The starting design was a 75-residue minibinder, modelled against a PilZ domain-containing protein from unclassified Candidatus Omnitrophota. All structures and binding effects described here were computed rather than measured.

Target sequence: MSEKRKFMRFDVAVEVEYMVPGNSAPIEGISVTRNLSREGMQITVNSKLVPGTELEIKLRIPEDVAPVYAKGDLVWVEKSEVKTESASGIKFTQMSPFDRNRILDHVYKEWVEQQIGQNTNAPRNK

Starting binder sequence: QPPRKGFWELLVEYFVENFLPKMSEDAFEEARAEGLEDLDELLQFLIDLGFRRNPEEFREFLREFRRFLRRLRAQ

Modelled complex:
């Protein structure tokens, strides 16, 4: 039985813009993270996207003016026959070490505030 | 001088300097024996250890860290 190293996923909401380039009609959207870590995130995406799709990503950290730029792979998409947007998991594939540290700073800062009790309500699951 | 450290790097250093000595040197050696060489992995291990041992005391430790950062930024 192999031991798994697990990076904590933070219940932190960050605004995300994503784009799948296309010749004539790129797919783009705006979402908010359900959770976020240095290695990936869970957001909602256009339900027509399929696993394996590469995304261009902008994460908008509230205390920063410049977005975090990344590329990621769509790892899974929750199947739905009726919804136009679906929950999805994204793995970051390209991100500068500087931007990764910006993510870590933000998620740990929010997490510490959550533990101290300034915001003691349960995370908002949608 | 190396680039200035961000919030999470200061948190892990604060853990090592102030929380880990209170627990014991065995906890630090246990972390190294598990091959936790990445600072983020170490931080997550220490967080799990803190909550497992005493959640109330750990939350107070986090409050002390926040006060420490406020003083550091004021100077």
């Amino acid at each position: 039985m192999s031991e798994k190293r697990k990076f904590m996923r933070f219940d932190v909401a960050v605004e995300v813009e994503y784009m799948v380039p296309g010749n004539s009609a790129p797919i783009e959207g705006i979402s908010v993270t359900r959770n976020l870590s240095r290695e990936g995130m869970q957001i909602t995406v256009n339900s027509k996207l399929v696993p394996g799709t590469e995304l261009e990503i902008k994460l908008r950290i509230p205390e920063d003016v410049a977005p975090v730029y990344a590329k990621g792979d769509l790892v899974w998409v929750e199947k739905s026959e009726v919804k136009t947007e679906s929950a999805s998991g994204i793995k970051f594939t390209q991100m500068s070490p500087f931007d990764r540290n910006r993510i870590l700073d933000h998620v740990y800062k929010e997490w510490v505030e959550q533990q101290i009790g300034q915001n003691t309500n349960a995370p908002r699951n949608k | 001088q190396p680039p200035r450290k961000g919030f999470w790097e200061l948190l892990v250093e604060y853990f090592v300097e102030n929380f880990l000595p209170k627990m014991s040197e065995d906890a630090f050696e246990e972390a190294r024996a598990e091959g936790l060489e990445d600072l983020d992995e170490l931080l997550q291990f220490l967080i799990d250890l803190g909550f497992r041992r005493n959640p109330e005391e750990f939350r107070e430790f986090l409050r002390e860290f926040r006060r420490f950062l406020r003083r550091l930024r004021a100077q």

The binder sat mainly against one target helix. From its helix 1, Phe7 and Trp8 met target Asp105 and Tyr108. Its helix 3 ran from the target's loop residues Phe7, Met8 and Arg38 to target Trp111, and its helix 4 covered target Trp111, Gln115 and Ile116. All substitutions were in the binder, each candidate being made from the best design so far.

The first candidate combined p.Phe7Tyr, p.Phe51Trp and p.Leu62Met. Binder Phe7 had rested against target Asp105, Tyr108, Lys109 and Val112, and the other two residues shared target Trp111 and Gln115. Predicted affinity fell sharply. The binder moved to another surface, with its Trp51 near target Met19 and Tyr69, perhaps because the new side chains fitted the original site poorly.

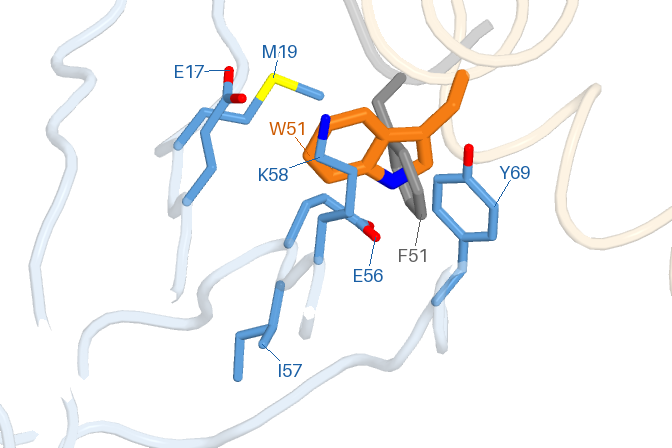
The p.Phe51Trp site in the new pose, with the old side chain gray, the new one orange, and target residues including Met19 and Tyr69 blue. Each close-up shows one of several predicted models, with close polar atoms joined by dashes; the discussion ignores those that don't recur across predictions.

The substitution p.Leu43Val shortened a helix 3 residue that lay against target Tyr108. Predicted binding improved, making this the best design so far. Val43 had no stable target contact, but binder Leu11 and Gln44 now met that tyrosine, and Gln44 hydrogen-bonded to target Arg38, which lost its salt bridge to binder Asp38. The smaller side chain may have let its neighbours settle closer.

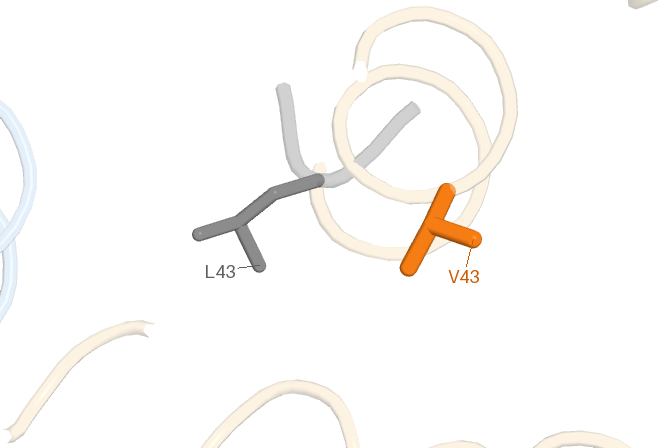
The p.Leu43Val site, with no target residue near enough to draw.

With Val43 carried forward, p.Phe45Tyr added a hydroxyl to a helix 3 ring that grazed target Lys6 and Phe7. Predicted binding was essentially unchanged, and Phe45 stayed. Tyrosine made the same glancing contact, suggesting that the hydroxyl had little to offer.

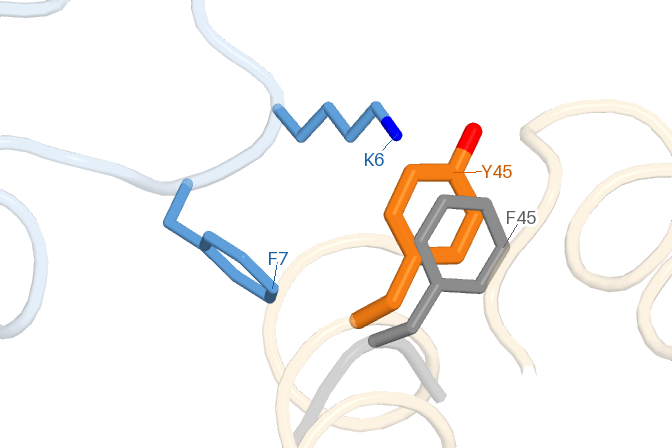
The p.Phe45Tyr site beside target Lys6 and Phe7.

Next came p.Glu9Val, at a residue that brushed target Asp105, with p.Arg63Asn and p.Arg66Phe, at helix 4 arginines lying against target Ile116. The candidate underperformed badly in silico. It could not be placed reliably, so no new contacts explained the loss.

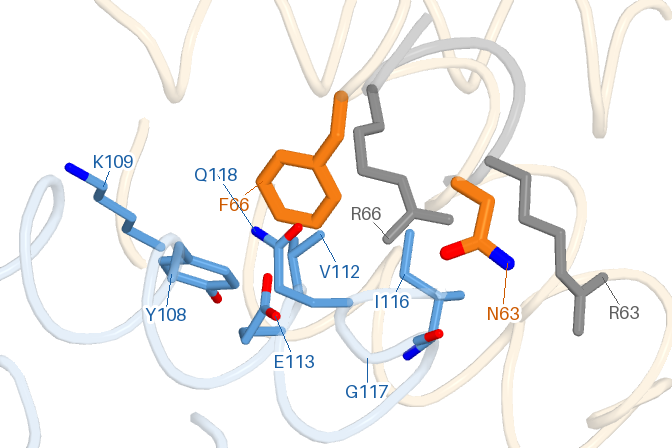
The p.Arg63Asn and p.Arg66Phe sites, overlaid on the earlier pose near target Val112, Glu113 and Ile116.

In helix 3, p.Glu41Asp and p.Phe45Asp altered neighbours of target Phe7, while p.Phe51Leu removed a ring from target Trp111 and Gln115. Predicted binding was greatly reduced. The pose shifted: binder Asp41 formed a salt bridge with target Arg38, Leu51 kept only the tryptophan contact, and Gln44 lost its hydrogen bonds. The new charge pair apparently could not compensate.

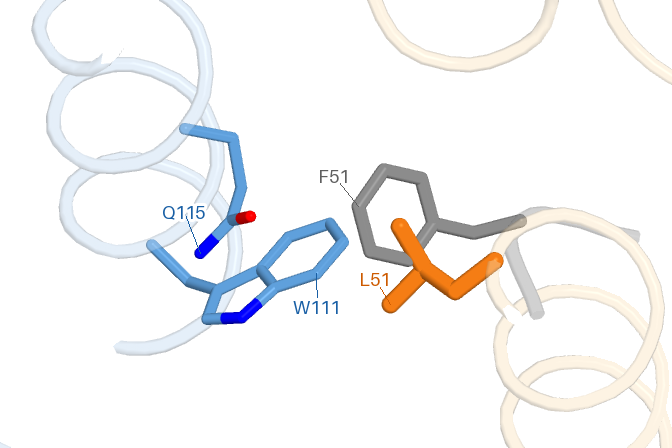
The p.Phe51Leu site with target Trp111 and Gln115.

On its own, p.Phe7His exchanged the ring lying among target Asp105, Tyr108, Lys109 and Val112. This candidate was predicted to bind far more weakly. Histidine kept the backbone hydrogen bond to target Asp105 but lost target Val112, so a smaller, more polar ring probably covered this hydrophobic patch less well.

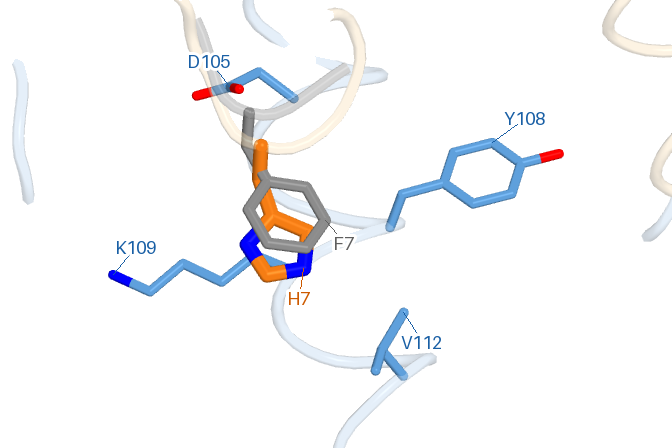
The p.Phe7His site among target Asp105, Tyr108, Lys109 and Val112.

Another candidate joined p.Phe45Met and p.Ile47Thr, at light contacts with target Phe7 and Tyr108 respectively, to p.Arg63Ser, beside target Ile116. Predicted affinity dropped steeply. No dependable pose emerged, leaving the contribution of each change unknown.

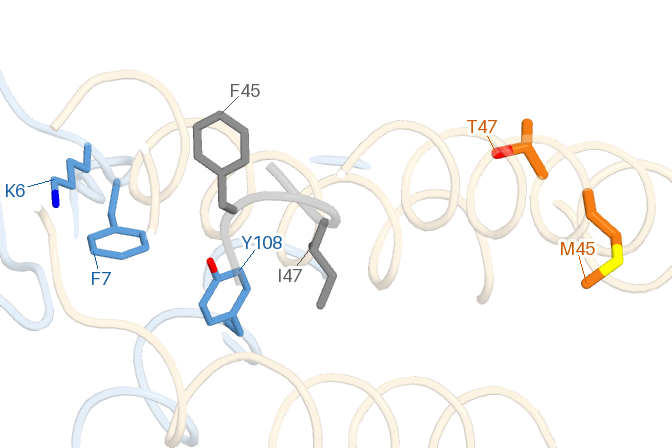
The p.Phe45Met and p.Ile47Thr sites, overlaid on the earlier pose near target Lys6, Phe7 and Tyr108.

The substitutions p.Phe7Ile, p.Glu41Leu and p.Arg63Val replaced residues touching target Tyr108, Phe7 and Ile116, respectively. Together they were expected to hurt severely. The binder's placement became uncertain; one possibility is that branched isoleucine could not stand in for a flat ring.

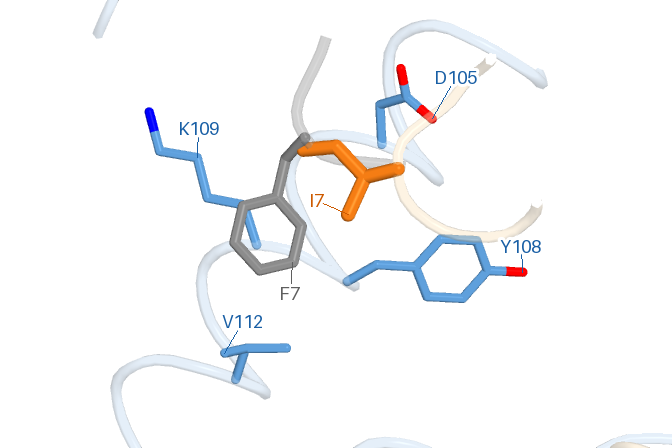
The p.Phe7Ile site with target Asp105, Tyr108, Lys109 and Val112.

A further combination comprised p.Gly6Ser, in a loop skimming target Asp105, p.Phe7Leu, at the ring over target Tyr108 and Val112, and p.Arg63Lys, against target Ile116. Predicted binding was much reduced. These changes look conservative, yet they left no trustworthy pose to interpret.

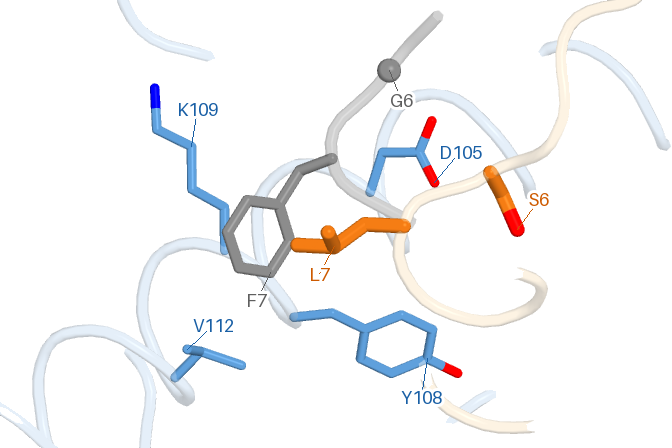
The p.Gly6Ser and p.Phe7Leu sites near target Asp105, Tyr108, Lys109 and Val112.

With p.Phe7Met, a flexible side chain replaced that same ring over target Tyr108 and Val112. Predicted affinity fell a long way. There was no reliable pose, but this isolated change suggested that the position needed phenylalanine's shape as well as its hydrophobicity.

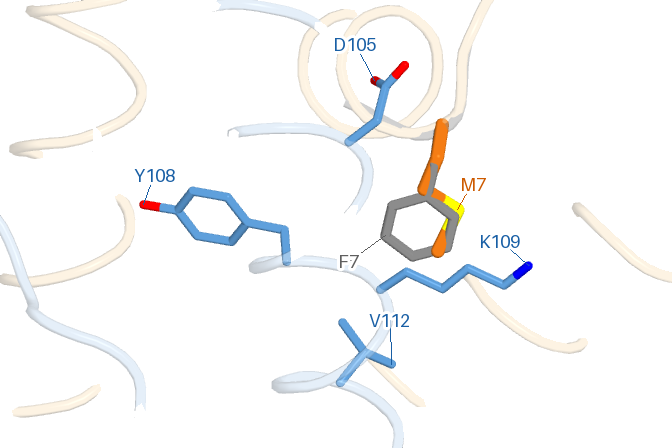
The p.Phe7Met site, overlaid on the earlier pose by target Asp105, Tyr108, Lys109 and Val112.

Then p.Glu41Gln, p.Phe51Leu and p.Arg66Leu changed residues contacting target Phe7, Trp111 and Ile116, in that order. The candidate underperformed in silico, plainly though not drastically. Each new residue kept its predecessor's partners, and Leu66 added target Val112. However, binder Gln44 lost its hydrogen bond to target Arg38 and binder Leu62 left target Trp111, indirect losses that may have outweighed the gains.

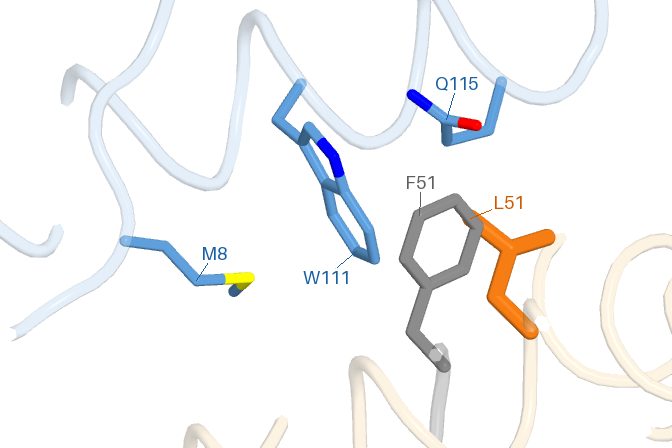
The p.Phe51Leu site near target Met8, Trp111 and Gln115.

The set p.Leu11Val, p.Phe45Lys and p.Arg63Tyr altered, respectively, packing against target Tyr108, a faint touch on target Lys6 and Phe7, and contact with target Ile116. Much weaker binding was predicted. Without a credible pose, the cause could not be traced.

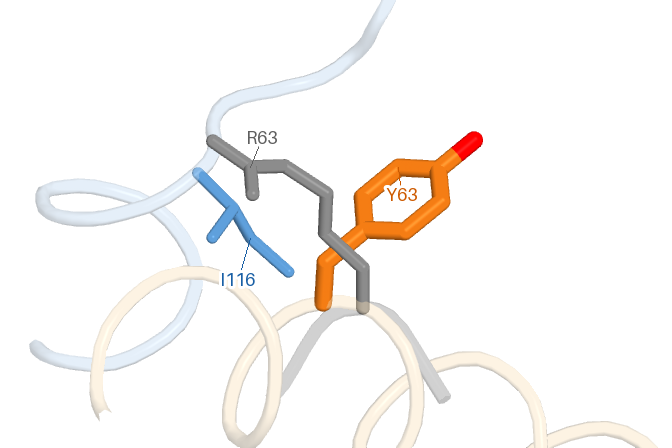
The p.Arg63Tyr site, overlaid on the earlier pose beside target Ile116.

In helix 4, p.Leu62Ile moved the branch point of a side chain nestled among target Trp111, Val112, Gln115 and Ile116. Predicted affinity declined sharply. Isoleucine no longer reached target Gln115, which also lost its hydrogen bond from binder Arg59. Since the two side chains are isomers, shape was the likely cause.

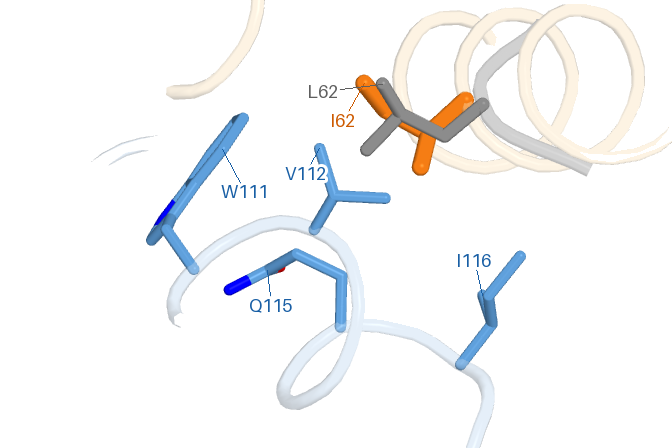
The p.Leu62Ile site among target Trp111, Val112, Gln115 and Ile116.

In helix 1, p.Leu11Ala trimmed a residue resting on target Tyr108 to a methyl group. This was expected to hurt greatly. The pose was unresolved, but the result, like that of the valine-containing candidate, suggested that leucine's reach mattered.

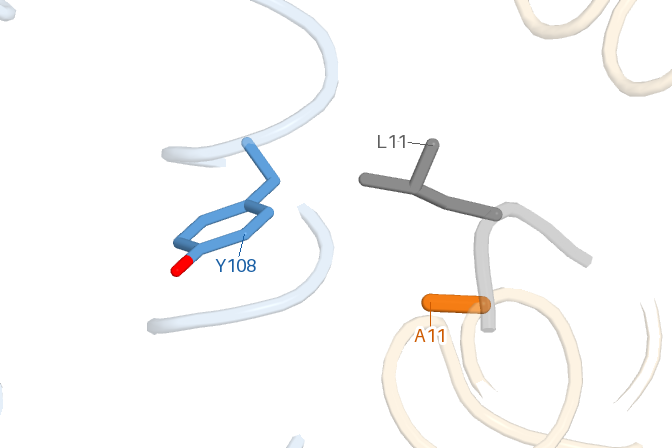
The p.Leu11Ala site beside target Tyr108.

Along helix 3, p.Asp40Ser replaced a salt-bridge partner of target Arg38, p.Phe45His a ring near target Lys6 and Phe7, and p.Phe51Leu the ring on target Trp111 and Gln115. The candidate underperformed by a wide margin in silico. In a shifted pose, Ser40 and His45 had no lasting contacts, Leu51 only brushed its partners, and binder Trp8 left target Leu104 and Asp105 for target Phe10. Changes to one helix seemed to have dislodged another.

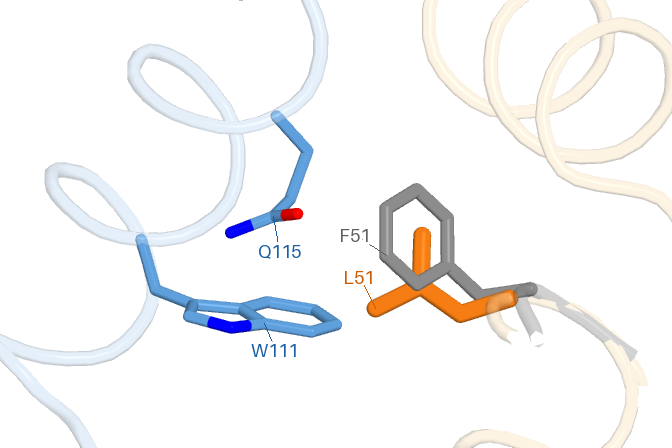
The p.Phe51Leu site in this candidate's pose, with target Trp111 and Gln115.

The substitutions p.Gln44Ser, p.Asp48Val and p.Arg66Leu came together. Binder Gln44 had hydrogen-bonded to target Arg38 and Tyr108, and binder Asp48 to that tyrosine and the backbone of target Met8; Arg66 had touched target Ile116. Predicted binding was heavily reduced. Ser44 and Val48 still touched target Phe7 and Met8, respectively, but those hydrogen bonds were gone, a plausible reason for the decline.

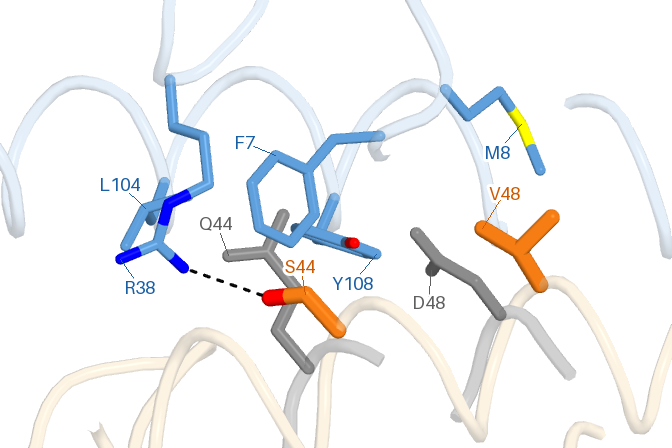
The p.Gln44Ser and p.Asp48Val sites near target Phe7, Met8, Arg38 and Tyr108.

Another candidate carried p.Leu36Tyr, in a loop against target Lys6, p.Gln44Glu, at the hydrogen-bond partner of target Arg38 and Tyr108, and p.Arg70Glu, at a helix 4 residue without a persistent target contact. Predicted affinity rose, and all three were kept. Tyr36 reached target Phe7 as well as Lys6, while Glu44 formed a salt bridge with target Arg38 and retained the bond to target Tyr108. Glu70 stayed off the interface. Charge pairing and broader packing may both have helped, but neither was tested alone.

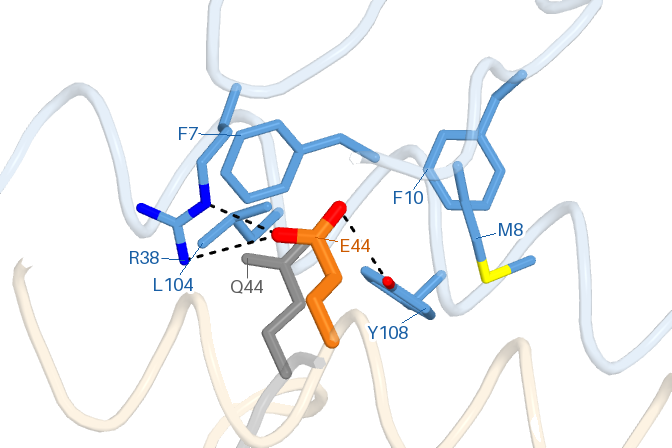
The p.Gln44Glu site with target residues including Phe7, Arg38 and Tyr108.

That candidate was the best overall. Carrying p.Leu36Tyr, p.Leu43Val, p.Gln44Glu and p.Arg70Glu, it had a confidently modelled interface and was predicted to bind far more tightly than the starting design.

Final binder sequence: QPPRKGFWELLVEYFVENFLPKMSEDAFEEARAEGYEDLDELVEFLIDLGFRRNPEEFREFLREFRRFLERLRAQ

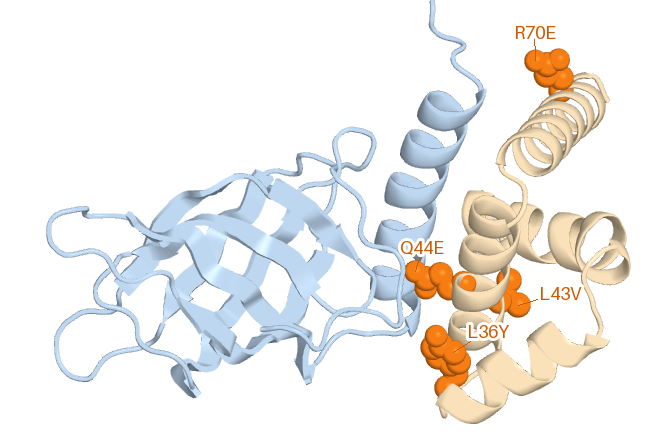
The whole final complex, with the target pale blue, the binder pale orange and the substituted side chains as orange spheres.

Against this target, the predictions favored closely fitted hydrophobic side chains along the helix from target Leu104 to Ile116. Binder Phe7, Trp8 and Leu11 gathered around target Tyr108, while binder Ile47, Phe51, Phe58 and Leu62 covered target Trp111. Single substitutions gave the clearest support for phenylalanine at 7, leucine at 11 and 62, and the smaller valine at 43.

Near the target's loops, the predictions favored glutamate at binder position 44 facing target Arg38, aspartate at 48 and tyrosine at 36, although that evidence came from combined changes. They argued against replacing binder Phe7, shortening Leu11, moving the branch of Leu62, or stripping the hydrogen-bonding groups from 44 and 48. Every candidate that replaced binder Phe51, Arg63 or Arg66 also underperformed in silico, though none isolated those positions.